Mutations in a minibinder designed against Archease

The target is Archease from a Deltaproteobacteria bacterium.

Target sequence: MMVTRARDPGPFVREIEHTADLGLEVEAPSLPLLFERAGLGMLALMIDLAAVEPRERVAIALAADDREALLHDWLQHLLVRLQAGPFAMSELAVEEVSERALRAWGAGERVDRGRHRLYTEVKGVTYHRLALRETAGGWWARIILDV

Starting binder sequence: RRRTEGLSLAELIEQIDPRFDPFVAEARRRGLADEADILAFVYIAAQRSGDRELYEAVKDFMDDLREALFA

The predicted pose of the binder on its target:
């Protein structure tokens, strides 16, 4: 009678590092408004936007290969500004979104740990299952965040 | 004071890694002046470059900034 050993090279057991991912689903009647809602929706996961005063505007201009890439780059840009400024935007205005370009501004202020409560740590905006589609009611997107 | 605590974001961006120099130069050529705007450009450029080492380096830098923010 043969006994199978635990070190048999046949078993494929891999250690999986689990990181909780968080998805956003966004709907809007127009593409500029979808970008605004996606941006504010992501930022609201990270900081209490009600406490963020729109004291200063910053201009944002982006270029990418297509609208899906623009959406990714838009969210990643906002994420970097929040964490590196650190600058929190409570108002977003997307003035134009073409197939390959975005022109916008955000309004907010430098993060102040005494006034601004911070929530979820978002590590990045992924390309995983990223989708942007025109619908009968306007536009729909799915974004997966690395948390 | 510790070295990293005394550096501006502009100084930190310039010290990330010399392999980022072309990305920083391109951001400045495009007229980006805000240090966080430049870092966002560099992050996205590294992510799209296909160079795993560059991408991991900018991610590690952002991890440090995030840890300081949430400390």
């Amino acid at each position: 009678m043969m006994v199978t050993r635990a070190r048999d090279p046949g078993p494929f057991v891999r250690e999986i590092e689990h990181t909780a991912d968080l998805g956003l689903e966004v709907e809007a009647p127009s593409l500029p408004l979808l970008f605004e809602r996606a941006g504010l929706g992501m930022l609201a996961l990270m900081i209490d936007l009600a406490a963020v005063e729109p004291r200063e505007r910053v201009a944002i201009a982006l270029a990418a290969d297509d609208r899906e890439a623009l959406l990714h780059d838009w969210l990643q840009h906002l994420l970097v500004r929040l964490q590196a400024g650190p600058f929190a935007m409570s108002e977003l205005a997307v003035e134009e979104v073409s197939e390959r370009a975005l022109r916008a501004w955000g309004a907010g202020e430098r993060v102040d740990r005494g006034r601004h409560r911070l929530y979820t740590e978002v590590k990045g905006v992924t390309y995983h299952r990223l989708a942007l589609r025109e619908t009968a009611g306007g536009w729909w997107a799915r974004i997966i965040l690395d948390v | 004071r510790r070295r990293t605590e005394g550096l501006s974001l502009a100084e930190l961006i310039e010290q990330i890694d010399p392999r980022f120099d072309p990305f920083v130069a391109e951001a400045r050529r495009r007229g980006l002046a805000d240090e966080a705007d430049i870092l966002a450009f560099v992050y996205i450029a590294a992510q799209r470059s296909g160079d795993r080492e560059l991408y991991e380096a900018v991610k590690d830098f952002m991890d440090d900034l995030r840890e300081a923010l949430f400390a």

Every structure and outcome here is computed; none is measured.

1. Would M62I with L65I, replacing binder residues that rest on the target's Val80 and Ala84 respectively, likely compromise the binder's hold? Yes, the predicted hold is weaker than the starting design's. Ile62 shifts to the target's Gln83, and Ile65 only grazes Ala84. Isoleucine branches near the backbone and may fit this helix poorly, though neither mutation can be blamed alone.

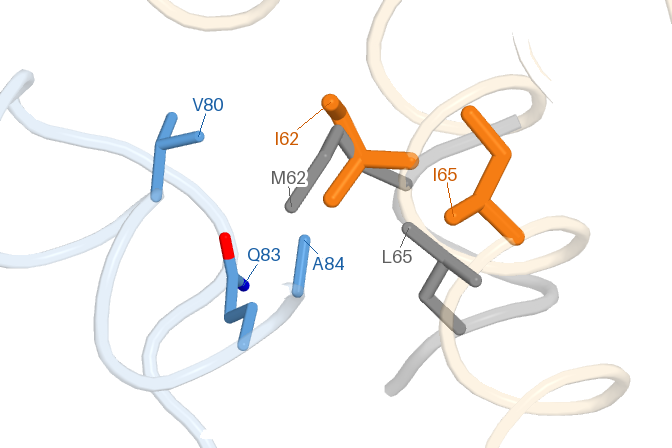
M62I and L65I near the target's Val80, Gln83 and Ala84, with old side chains gray, new ones orange and target residues blue. Dashes in these pictures mark polar contacts in a single prediction; the text goes by what most predictions agree on, which may be fewer bonds.

2. The binder's Arg48 forms a salt bridge with the target's Asp73. Does the R48V mutant represent an improvement? No, it is a predicted regression. Valine lies against the target's Tyr127, but that nonpolar contact apparently cannot replace the charge pair.

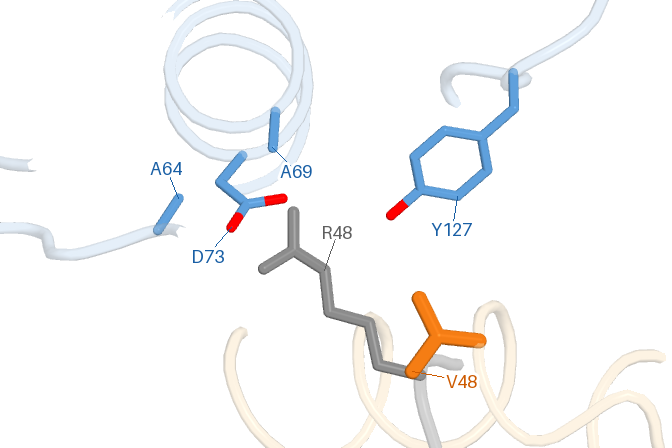
R48V with the target's Asp73 and Tyr127.

3. Suppose D34Q were introduced in the binder loop, where Asp34 forms a salt bridge with the target's Arg81. What would happen to binding? It would probably weaken sharply. No reliable bound arrangement emerges, so there are no new contacts to read. Losing the negative charge may matter, as may a change in the loop's shape.

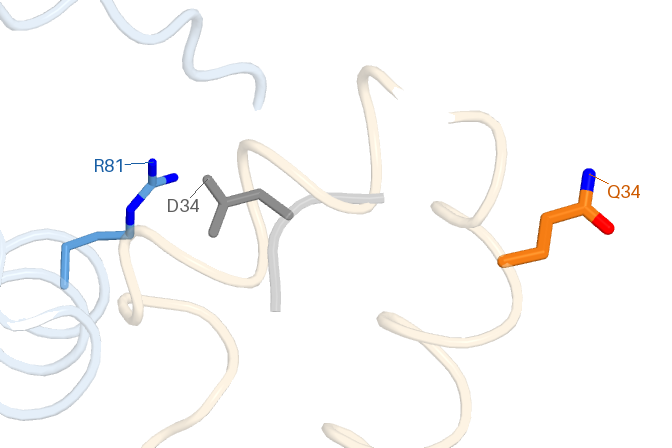
D34Q, overlaid on the earlier design's pose, beside the target's Arg81.

4. Does combining R48D and M62I, at binder positions touching the target's Asp73 and Val80 respectively, hurt binding? Yes, predicted binding suffers badly, and the binder cannot be placed with confidence. Asp48 would plausibly repel Asp73, although the effect of Ile62 cannot be separated out.

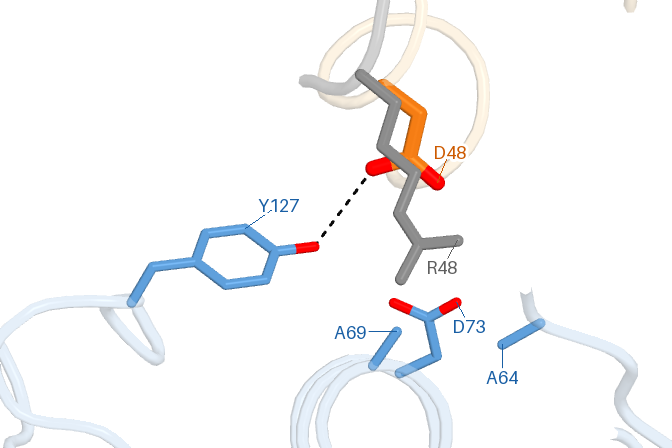
R48D with the target's Asp73 and Tyr127.

5. The binder's Leu39 leans on the target's Val80, and its Ala71 makes a backbone hydrogen bond to the target's Arg113. Would L39S with A71I likely compromise the hold? Yes, severely, according to the prediction. Ser39 hardly reaches Val80, and Ile71 has no lasting contact. Small, polar serine is probably a poor cover for valine, but either mutation could contribute.

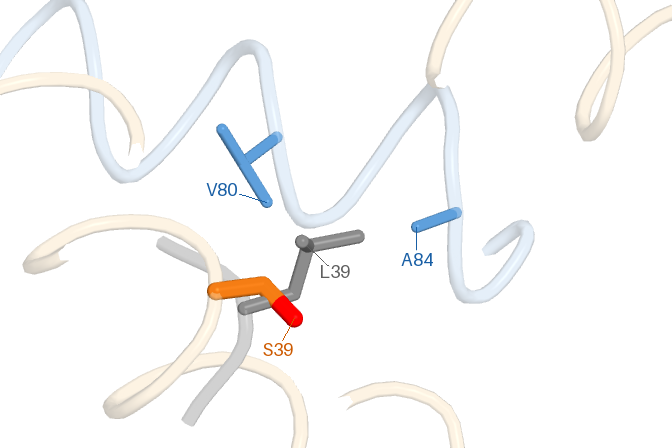
L39S near the target's Val80 and Ala84.

6. Does R66Q, changing a binder arginine that lies against the target's Gln83 and Lys123, represent an improvement? No; predicted binding is about the same, and the mutation is not kept. Gln66 still meets Gln83, while the binder's Asp63 gains a salt bridge with Lys123. A positive charge seems dispensable here.

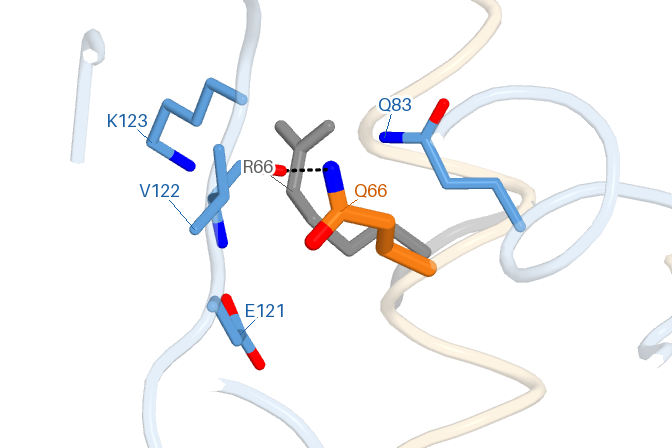
R66Q among the target's Gln83, Glu121 and Lys123.

7. Suppose I44H and Q47V were introduced, where the binder's Ile44 touches the target's Asp73 and Gln76, and its Gln47 touches the target's Tyr127. What would happen? Binding would probably be far weaker, with no dependable model of the complex. Histidine might fit badly in isoleucine's place, or valine might be too short and nonpolar; this mutant cannot tell us which.

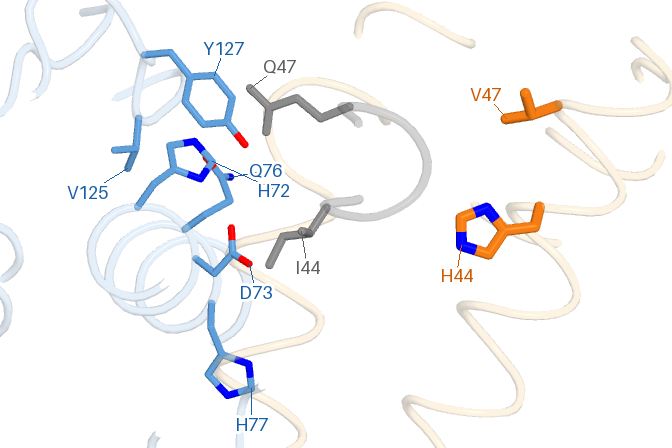
I44H and Q47V, overlaid on the earlier pose, near the target's Asp73, Gln76 and Tyr127.

8. Does M62L, on its own, hurt binding where the binder's methionine meets the target's Val80? Yes, it lowers predicted binding. Leucine still touches Val80, so the contacts do not explain the loss. Since mutants with isoleucine here also fall behind, methionine's flexible, unbranched chain may simply fit best.

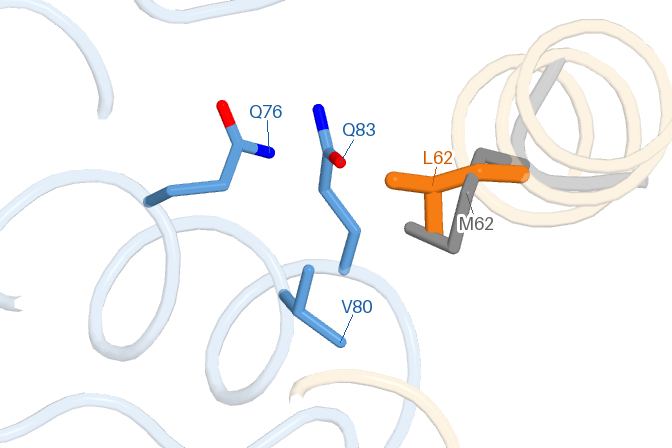
M62L with the target's Gln76, Val80 and Gln83.

9. The binder's Asp21, on its second helix, has no steady contact with the target. Would D21R likely compromise the hold? Unlikely; the hold would probably tighten, and this mutant becomes the best design so far. Arg21 also stays clear of the target. The binder's Phe70 gains a backbone hydrogen bond to the target's Arg113, while its Asp34 loses the bridge to Arg81. The benefit may be indirect, and the contacts leave it unexplained.

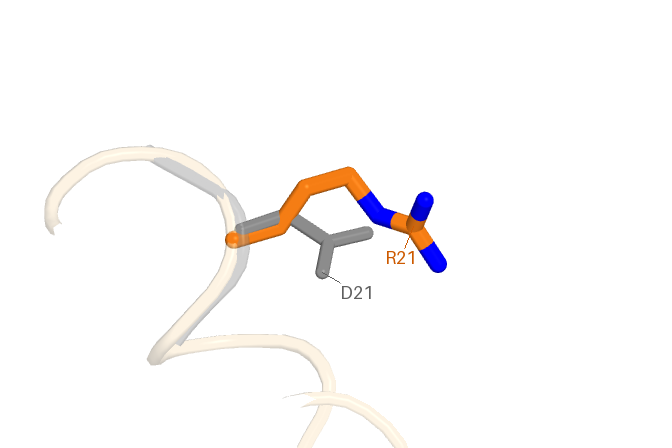
D21R, with no target residue close enough to draw.

10. With D21R carried forward, does Y43I, replacing a binder ring that lies on the target's Gln76 and Val80, represent an improvement? No, a regression is predicted. Isoleucine keeps Gln76 but loses Val80, suggesting that tyrosine's broad ring is useful for spanning both.

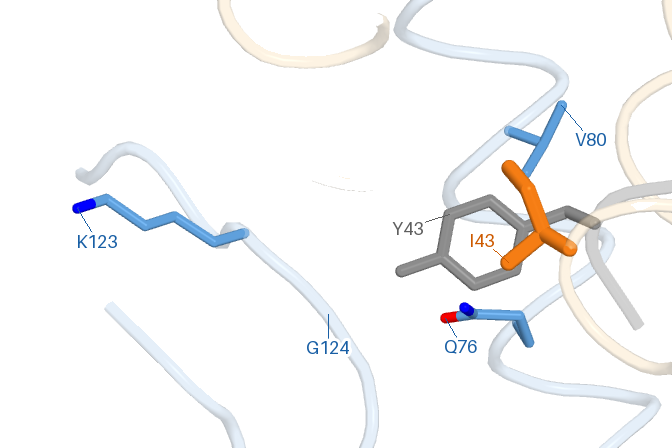
Y43I with the target's Gln76 and Val80.

11. In the best design so far, the binder's Asp37 only brushes the target's His77 and Arg81. Suppose D37E were introduced: what would happen to binding? It would likely improve, so D37E joins D21R. Glu37 settles against Arg81, and the binder's Asp34 regains its salt bridge there. One extra methylene probably gives the acidic side chain the reach it needs.

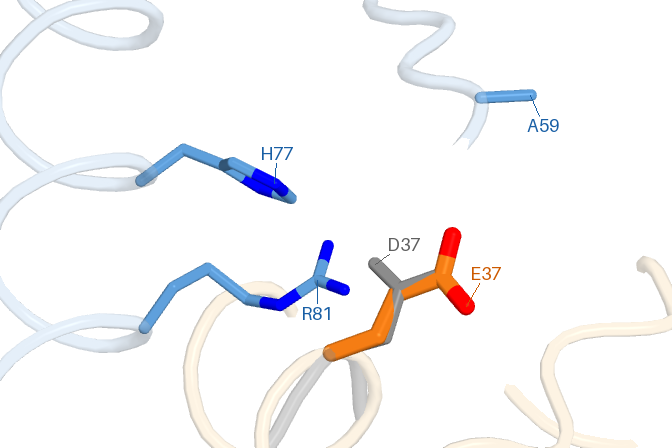
D37E beside the target's His77 and Arg81.

12. Does F70R hurt binding, given that the binder's Phe70 nestles against the target's Leu118 and Glu121? Yes, predicted binding falls below that of the best design so far. Arg70 leaves both and just skims the target's Arg113, to which the binder's Ala71 loses its hydrogen bond. A positive charge likely suits this spot less than a hydrophobic ring does.

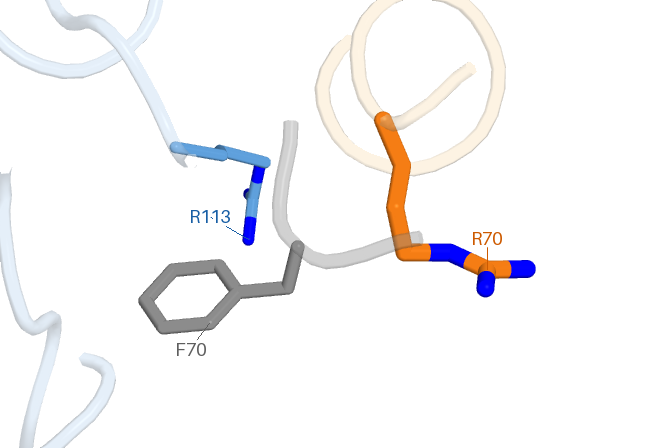
F70R near the target's Arg113, with the old binder overlaid on the new pose.

13. The binder's Ala36 sits against the target's Arg81 and Ala84, and its Gln47 now hydrogen-bonds to the target's His72. Would A36V with Q47R likely compromise the hold? Yes, a large loss is predicted. Val36 adds contacts with the target's Val80 and Gly85, and Arg47 with its Val125 and Tyr127. Yet the binder's Leu9, Glu37 and Tyr43 lose their contacts with Ala84, Arg81 and Val80, respectively. Extra bulk at either site may push neighbors out of place.

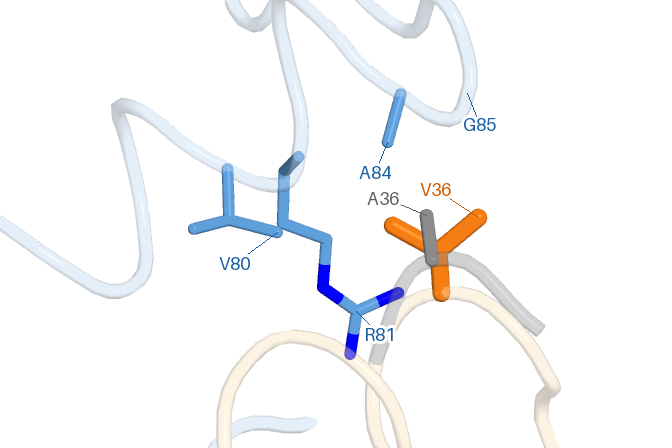
A36V among the target's Val80, Arg81, Ala84 and Gly85.

14. The binder's Ala10 has no regular partner on the target, while its Gln47 bonds to the target's His72. Does A10S with Q47E represent an improvement? Yes, a predicted improvement, and both are added to the best design so far. Glu47 hydrogen-bonds to the target's His72 and Gln76 and rests on its Tyr127, and the binder's Arg66 gains a salt bridge with the target's Glu121. Glutamate is a good hydrogen-bond acceptor, which may help. Ser10 remains out of contact, but the credit cannot be divided.

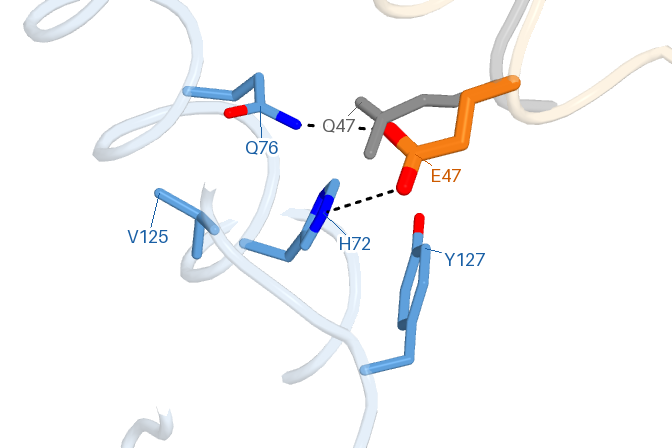
Q47E with the target's His72, Gln76 and Tyr127.

15. Suppose D34Y and R48I replaced the binder residues that form salt bridges with the target's Arg81 and Asp73, respectively. What would happen to binding? It would probably weaken. Tyr34 turns to the target's Val58, and Ile48 scarcely touches its Asp73 and Tyr127. As with the earlier single mutations at these positions, uncharged side chains seem poor substitutes.

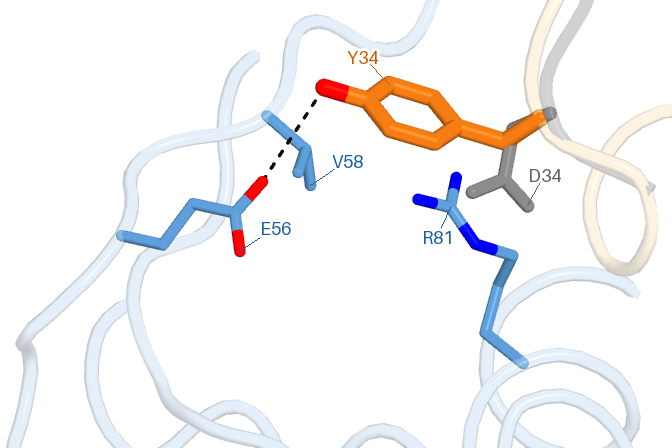
D34Y near the target's Val58 and Arg81.

16. The binder's Ala40 faces the target's His77 and Val80. Does A40R hurt binding? Yes, heavily, in a prediction that yields no trustworthy placement of the binder. The two helices probably lie too close here to admit a long, charged side chain.

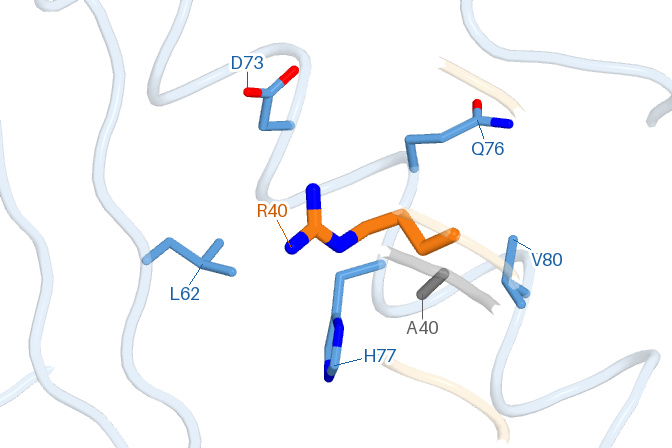
A40R with the target's Gln76, His77 and Val80.

17. Would A36E, where the binder's alanine meets the target's Arg81 and Ala84, likely compromise the hold? Yes, the predicted hold loosens. Glu36 makes a salt bridge with Arg81 and touches the target's Gly85, but the binder's Leu9 leaves Ala84 and its Glu37 leaves Arg81. Both losses also accompany Val36, suggesting that small size matters more here than charge.

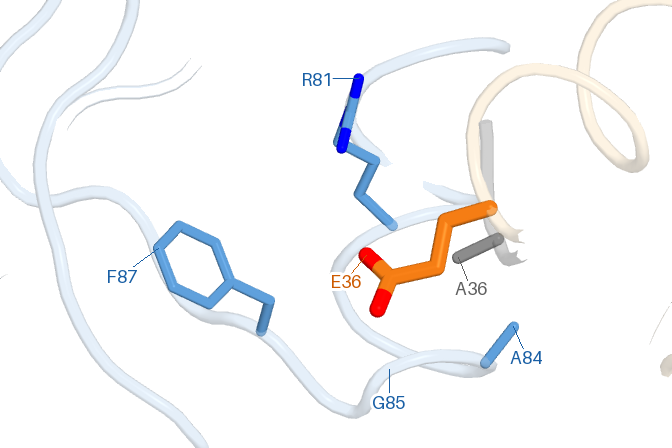
A36E with the target's Arg81, Ala84 and Gly85.

18. Does T4I, at a binder loop position with no persistent target contact, represent an improvement? No; predicted binding is essentially unchanged, and Thr4 stays. Ile4 makes no steady contact either. The binder's Arg66 loses its bridge to the target's Glu121, apparently at little cost.

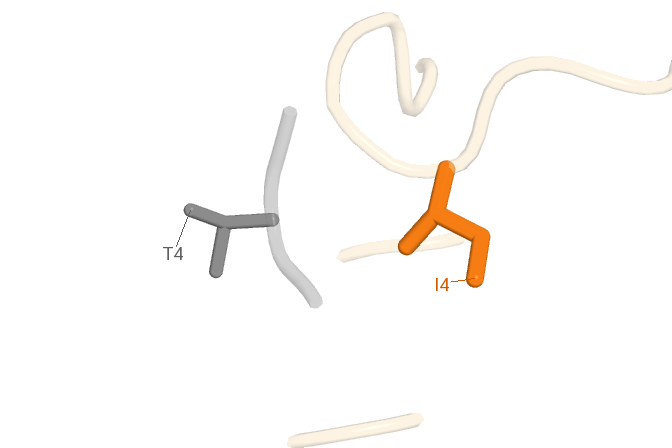
T4I, with the old binder overlaid on the new pose and no target residue near enough to draw.

The best design overall is mutant 14, carrying A10S, D21R, D37E and Q47E. Its interface is confidently modelled, and its predicted binding is far better than the starting design's.

Final binder sequence: RRRTEGLSLSELIEQIDPRFRPFVAEARRRGLADEAEILAFVYIAAERSGDRELYEAVKDFMDDLREALFA

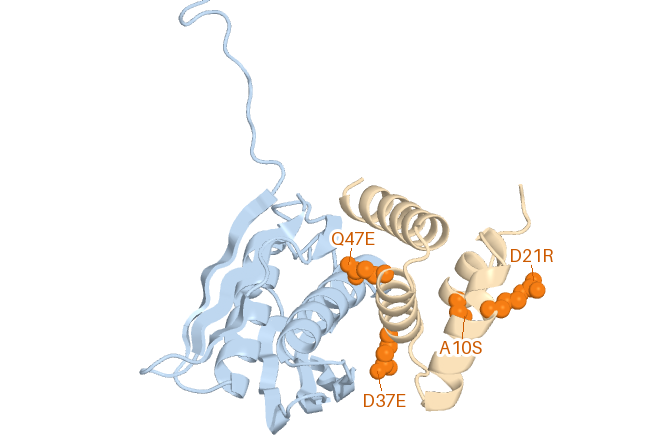
The final complex, with the target pale blue, the binder pale orange and the side chains that differ from the start as orange spheres.

Against this target, the predictions favor a close fit along the helix running from His72 to Gly85. That means small alanines at binder positions 36 and 40, with the binder's Leu39, Tyr43 and Met62 covering the target's Val80. The binder's Ile44 and Leu65 complete this face, though they are only changed in pairs with other residues. Farther along, a hydrophobic ring at binder position 70 suits the target's Leu118.

Around that core, the predictions favor matched polar partners: the binder's Asp34 and Glu37 by the target's Arg81, Arg48 opposite the target's Asp73, and probably Glu47 by the target's His72 and Gln76. Arginine is preferred to aspartate at binder position 21 for unclear reasons, while positions 4 and 66 tolerate the changes tried. They argue against bulk at 36 or 40, branched side chains at 62, arginine at 70, and removing the charges at 34 and 48.